Client: An arginine stands out in this site, a charged side chain amid a largely hydrophobic helical surface. The target is a CerR family C-terminal domain-containing protein from Enterobacterales.

Target sequence: REPLAPTEAYPLIHRQVIAPMHERLCRLLSAATGIDEHATRLVLHTHALIGEVLSFRVARETIRRQAGWQEIGESEAAQIAAVLSEHIEILVIGLRQRHGA

The starting minibinder, 69 residues long: DEEFLEKVRAVLNGPDIGEDESLEESVEIILQDLFAFSDLIFEFFRLNSVDPDDEDEIQEKVSEFVAYL

The predicted pose of the binder on its target:
Amino acid sequence: REPLAPTEAYPLIHRQVIAPMHERLCRLLSAATGIDEHATRLVLHTHALIGEVLSFRVARETIRRQAGWQEIGESEAAQIAAVLSEHIEILVIGLRQRHGA
Amino acid sequence: DEEFLEKVRAVLNGPDIGEDESLEESVEIILQDLFAFSDLIFEFFRLNSVDPDDEDEIQEKVSEFVAYL
Repeated sequence: REPLAPTEAYPLIHRQVIAPMHERLCRLLSAATGIDEHATRLVLHTHALIGEVLSFRVARETIRRQAGWQEIGESEAAQIAAVLSEHIEILVIGLRQRHGA
Repeated sequence: DEEFLEKVRAVLNGPDIGEDESLEESVEIILQDLFAFSDLIFEFFRLNSVDPDDEDEIQEKVSEFVAYL
């Protein structure tokens, strides 16, 4: 089994994972806010949420240093999840207000 | 890989947000889907790595992909 080169892997993961998951997350955020799931600003908000989660997954050394943590164990991961939950809540509330939902 | 694709389908067929969902329930569903999404990306690159136990390499490959996005 040989790994795929980036030029082969990137279109595959995009079709099989990125596009369908992005679309599902748009539908979820749309259901929560009342905004059309195809509206550009809803799509962009969804993309921004995805970026936040990925940043915590890939930029772990920066967060560890900035938070003053020795490691990112269960307690630290729970704090990250709590912040992400808070961001989602603030976003949904804010979007509902702007669209009268 | 068929096992990976079944994982993708399972996440895609997860709970929807209905009209009777509270704000707290809606937030939790979205959060869980965001984590599931990130896990699928890491799993994809783990399955396509030379050494699936080399977490530093996998994280570097995901970092490169995220920058490409």

How do they meet?

Consultant: All the structures and binding effects I describe are computed predictions, not laboratory measurements. That arginine is target R24, held by binder D16, D33 and the backbone around the end of helix 1. The binder's helix 2 runs across target M21, L25, L28, I50 and I88 and reaches R57, while helix 3 lies against target Y10 and V58. This binder is our first template, the best design so far, on which changes are made.

Client: What do F44M in helix 2 and Y68V in helix 3 do?

Consultant: Predicted affinity decreases sharply. Binder F44 covers target A9, L12 and I13, whereas methionine keeps only I13. V68 leaves target Y10 for H14. Losing two broad aromatic faces probably loosens this end of the interface.

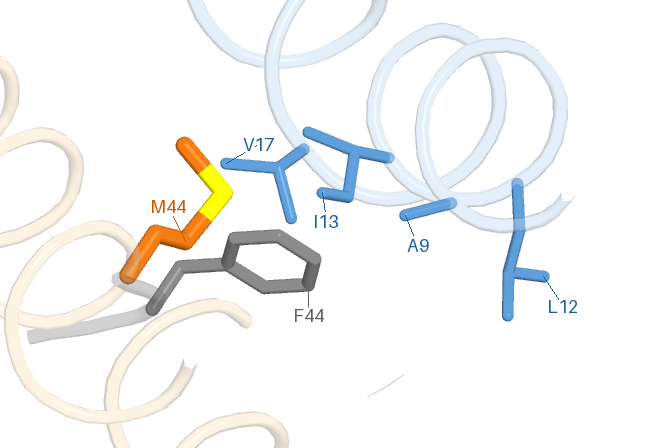
F44M beside target A9, L12, I13 and V17, with the old side chain gray, the new one orange and target residues blue. Each close-up shows one of several predicted models, with close polar atoms joined by dashes; the text counts only contacts that most of the models share.

Client: How about V11S, L34R and E64H, one in each helix?

Consultant: They are expected to reduce affinity greatly. No reliable bound arrangement emerges, so the new contacts are unknown. In the template, V11 rests on target M21, E64 grazes Y10, and L34 sits among target L25, L49, I50, V53 and I88. Burying a charge in that pocket is a likely problem.

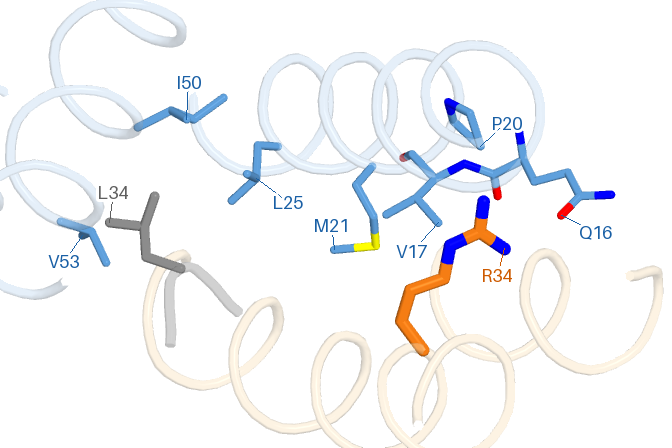
L34R laid onto the template's pose, near target M21, L25, I50 and V53.

Client: And F44M paired with S63Y in helix 3?

Consultant: Predicted affinity decreases. Y63 gains contact with target V58, but M44 again lets go of target A9 and L12. Both designs containing F44M lose ground, which suggests the ring matters.

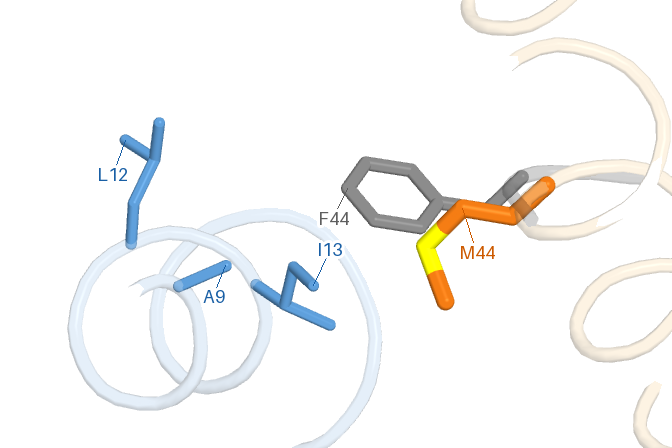
F44M with target A9, L12 and I13.

Client: What of D33N and F37L, in the middle of helix 2?

Consultant: This pair is expected to enhance affinity, and it becomes the template. N33 trades a salt bridge with target R24 for a hydrogen bond, keeps L28 and adds L25. L37 retains target M21 and I50 while giving up V17, I18 and L25. Leucine may fit more comfortably despite touching less, though either change could be responsible.

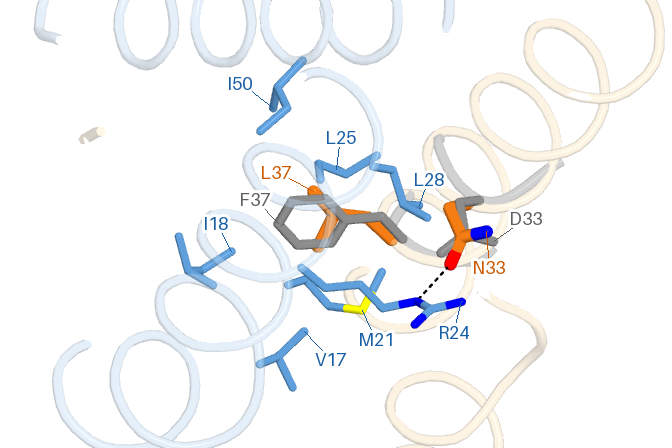
F37L and D33N among target M21, R24, L25, L28 and I50.

Client: What happens with S26F in helix 2 and V66M in helix 3?

Consultant: There is a large decrease in predicted affinity. F26 reaches target A31 and A32, and M66 keeps valine's partners, target L54 and V58. Elsewhere, binder I29 loses target L28, and Q59 loses its hydrogen bond to the backbone of target R57. The added bulk may shift how the helices sit.

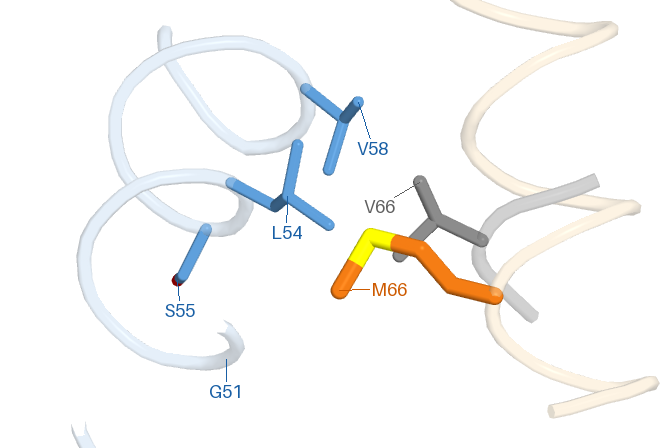
V66M near target G51, L54, S55 and V58.

Client: And L5T in helix 1 with Q59D in helix 3?

Consultant: Predicted affinity is about the same, so the template stays. T5 loses leucine's contact with target Q16, while D59 swaps the bond to target R57's backbone for a salt bridge with R60. These effects may be small, or may cancel.

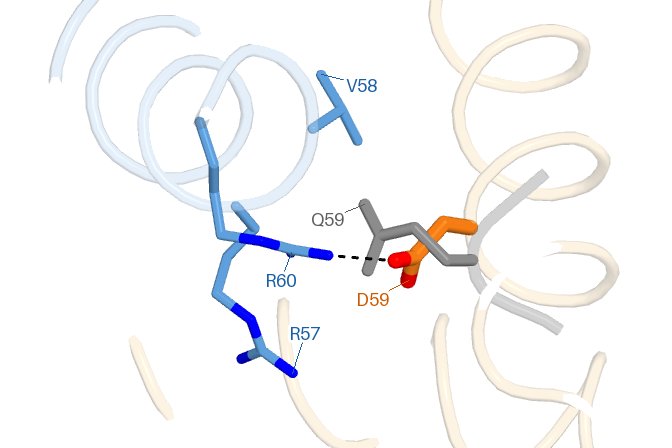
Q59D with target R57, V58 and R60.

Client: Suppose L12W in helix 1 joins L31Y and L34Y in helix 2?

Consultant: Expect a steep reduction in affinity. W12 loses target M21 and the backbone hydrogen bond to R24, reaching E23 and R27 instead. Y31 adds target A81, but Y34 loses I88, and binder F35 comes off target A81 and L84. The larger rings probably crowd surfaces that leucine fits.

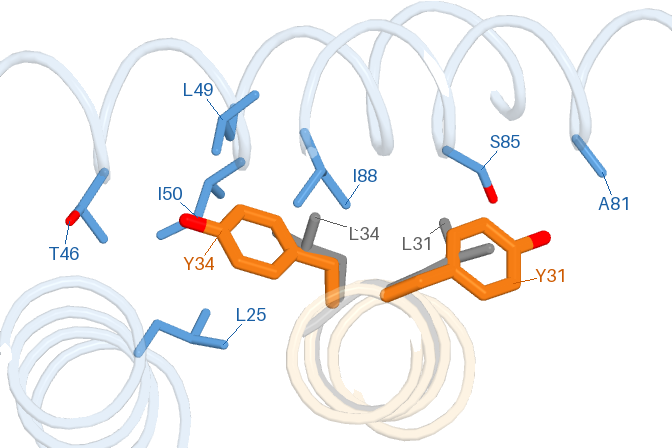
L34Y and L31Y among target L25, L49, I50, A81 and I88.

Client: What about L12V with the reversal L37F?

Consultant: That design is expected to reduce affinity. V12 keeps target P20 and the backbone bond to R24 but loses M21. F37 recovers its broad contact with target V17, I18 and L25, so touching more residues does not ensure a better design.

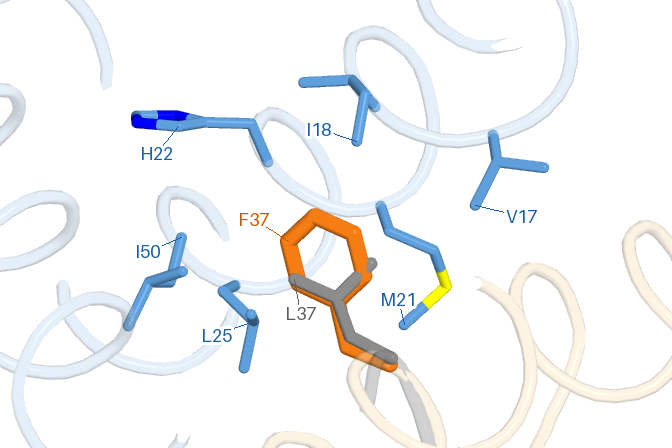
L37F beside target V17, I18, M21, L25 and I50.

Client: And L37F together with N33W?

Consultant: Predicted affinity falls a long way. W33 spreads over target M21, R24, L25 and L28 without asparagine's hydrogen bond, and F37 adds target I18. Binder V11 also loses its bond to target R24, and I30 leaves target L28 and L29. Two large rings a turn apart may displace their neighbours.

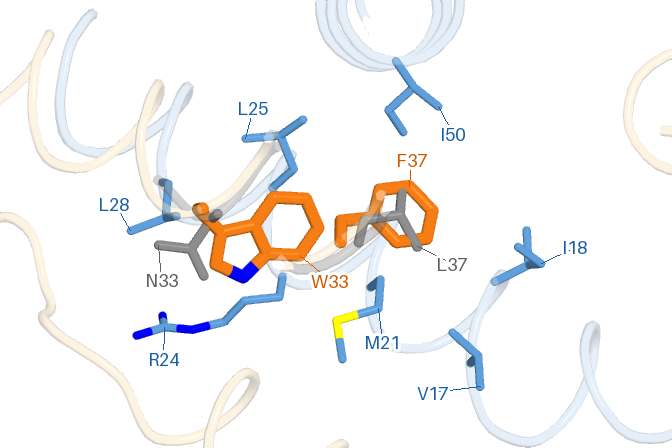
N33W and L37F with target M21, R24, L25, L28 and I50.

Client: How do I17E, in the first loop, and Q59S fare?

Consultant: They are expected to reduce affinity substantially. E17 still lies on target L28 and A31, putting a carboxylate against a nonpolar patch, which is plausibly costly. S59 also lacks glutamine's bond to the backbone of target R57.

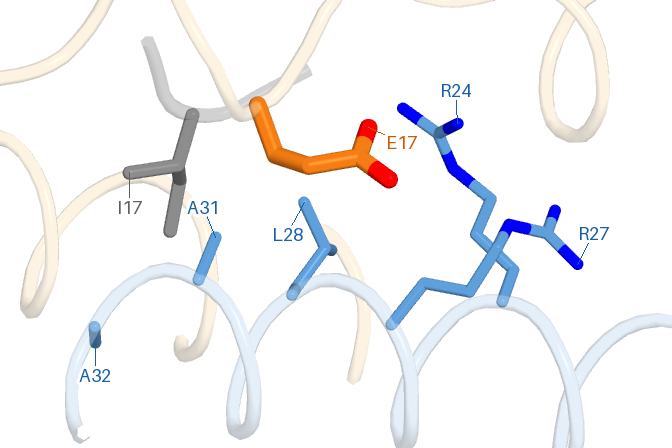
I17E near target R24, R27, L28, A31 and A32.

Client: What about E21T in that loop and E64A in helix 3?

Consultant: Predicted affinity increases, and both changes enter the template. The contacts explain little: position 21 has no stable partner before or after, position 64 only brushes target Y10, and binder I17 picks up target A32. Removing two negative charges might help, but that is conjecture.

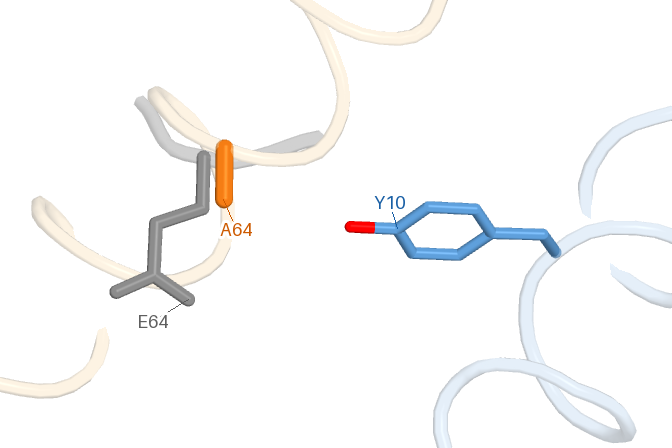
E64A beside target Y10.

Client: And L34F with F42S, both in helix 2?

Consultant: Here predicted affinity decreases. F34 stays in the pocket but loses target I88, as tyrosine does, and binder N33 loses target L25. S42 replaces packing against target R57 with a hydrogen bond. I suspect the pocket prefers leucine's branched shape, though the serine could contribute.

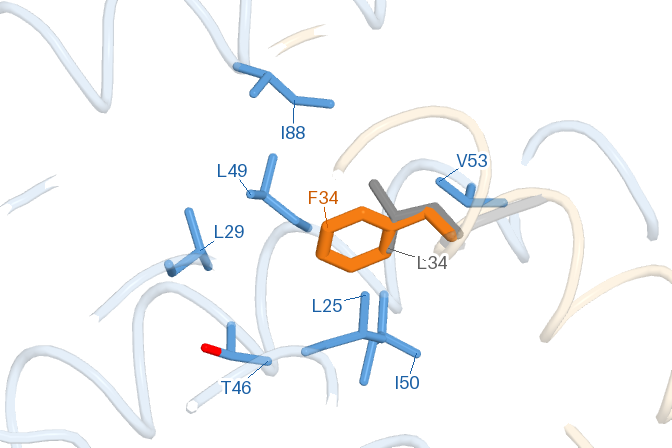
L34F among target L25, L49, I50, V53 and I88.

Client: What follows from V50S in the second loop, plus Q59N and A67P in helix 3?

Consultant: Together they are expected to enhance affinity, giving a new template. S50 largely releases target P3, N59 gives up the bond to target R57's backbone, and position 67 still has no lasting contact. However, binder F42 and V62 now meet target V58, and A64's backbone bonds to target Y10. Helix 3 may settle better, but no single change can take the credit.

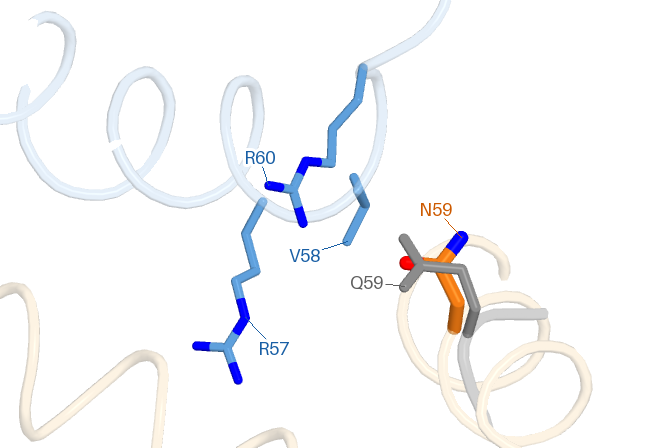
Q59N near target R57, V58 and R60.

Client: How does L12V do alongside V27I in helix 2?

Consultant: Affinity is expected to hold roughly steady, and neither change is kept. V12 again loses target M21 while preserving the backbone bond to R24, and I27 meets the same target S85, E89 and I88 as valine. This hints that L37F is the costlier half of the earlier L12V pairing.

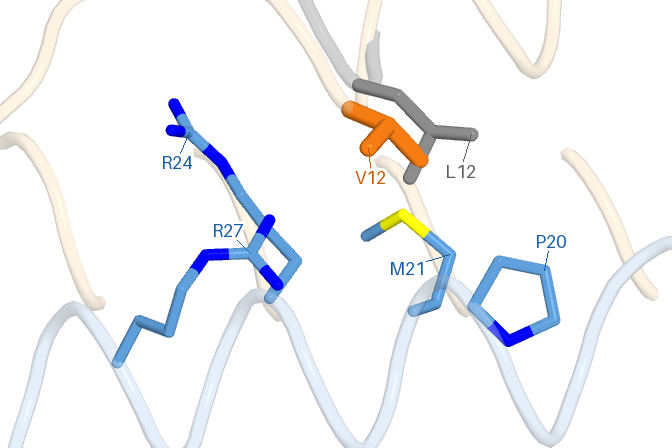
L12V with target P20, M21, R24 and R27.

Client: What about L37R, with Y68M and L69V at the C-terminus?

Consultant: Predicted affinity drops markedly. R37 takes leucine's place against target M21 and I50, probably a poor home for a charge. M68 loses target Y10, V69 loses target I18, and binder V11 no longer bonds to target R24, so the damage may be spread widely.

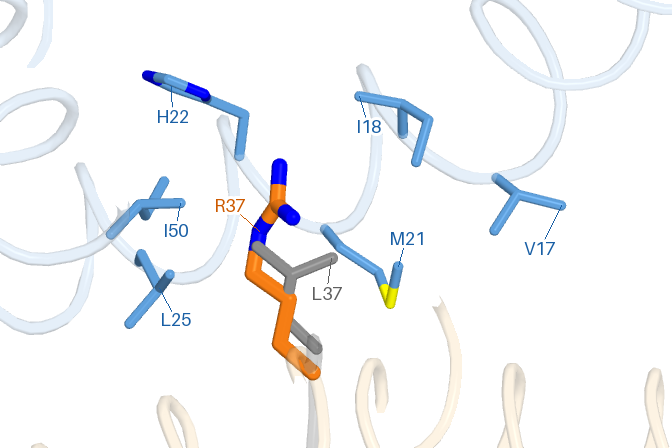
L37R among target I18, M21, L25 and I50.

Client: And I17R in the first loop, with L31R and I41T in helix 2?

Consultant: These are expected to reduce affinity. On the target, R17 keeps only A31, R31 keeps I88 but loses L84, and T41 holds I13 and L54 but loses I18. Each puts a more polar group on a hydrophobic surface, which likely weakens the packing.

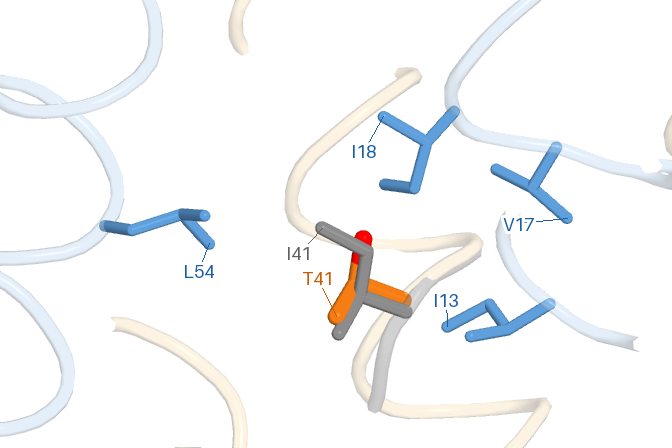
I41T beside target I13, V17, I18 and L54.

Client: What do L12E in helix 1 and F65L in helix 3 give?

Consultant: A large loss of predicted affinity. E12 retains the backbone bond to target R24 but none of leucine's packing on P20, M21 and R24. L65 keeps target Y10 and I13 but falls short of I18. Both changes remove nonpolar contact, and either could dominate.

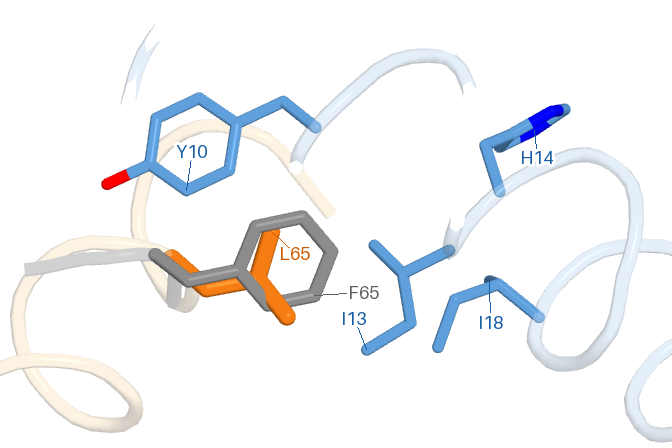
F65L with target Y10, I13, H14 and I18.

Client: How about F42D in helix 2 and S63M in helix 3?

Consultant: Predicted affinity is essentially unchanged, and the template stands. D42 leaves target V58 and forms a salt bridge with R57, but binder S38 and D39 lose their bonds to that arginine. M63 gains target V58 as binder V62 loses it. It looks like an even exchange.

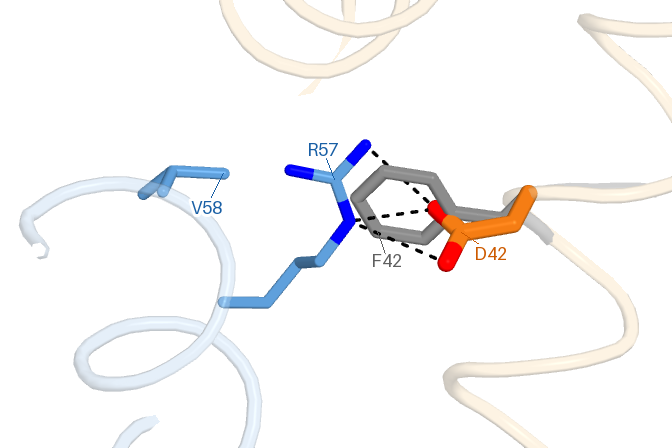
F42D beside target R57 and V58.

Client: And D16E in the first loop with the reversal N33D?

Consultant: No appreciable shift in affinity is predicted, so neither is adopted. E16 preserves the salt bridge to target R24, while D33 regains its own and loses target L25. Either residue seems acceptable at 33, which points to F37L as the likelier source of the earlier gain, without proving it.

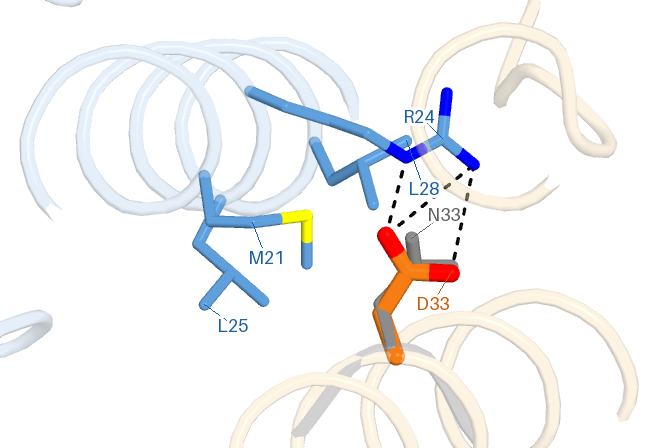
N33D near target M21, R24, L25 and L28.

Client: Which design is best overall?

Consultant: The template carrying E21T, D33N, F37L, V50S, Q59N, E64A and A67P. Its predicted affinity is far above that of the start, and its interface is modelled with confidence.

Its sequence: DEEFLEKVRAVLNGPDIGEDTSLEESVEIILQNLFALSDLIFEFFRLNSSDPDDEDEINEKVSAFVPYL

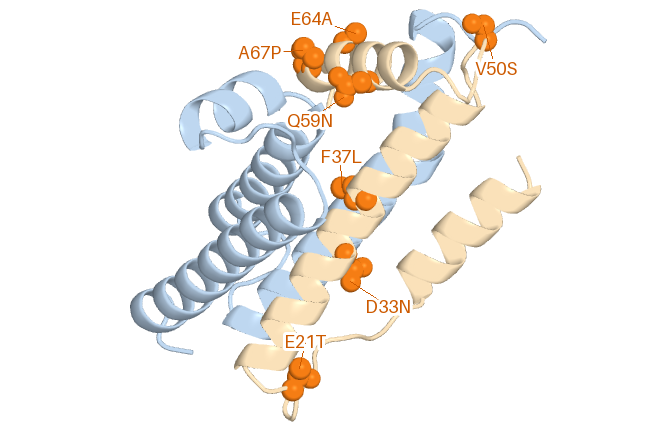
The whole final complex, with the target pale blue, the binder pale orange and side chains that differ from the start as orange spheres.

Client: So what does this target want from a binder?

Consultant: The predictions favor a hydrophobic helix 2 with aliphatic side chains at its centre: L34 in the pocket around target L25, I50 and I88, L37 against target M21 and I50, and I30, L31 and I41 alongside. They favor nonpolar residues at binder 12 and 17, and the aromatic F44, F65 and Y68 around target Y10 and I13.

Target R24 is best met by backbone hydrogen bonds, an acid at binder 16 and asparagine or aspartate at 33, while target R57 accepts more than one arrangement of partners. Avoid charges on the hydrophobic patches, large rings at binder 33, 34 and 37, and trimming the aromatics at 44, 65 and 68. Since every design combines changes, these preferences remain inferences.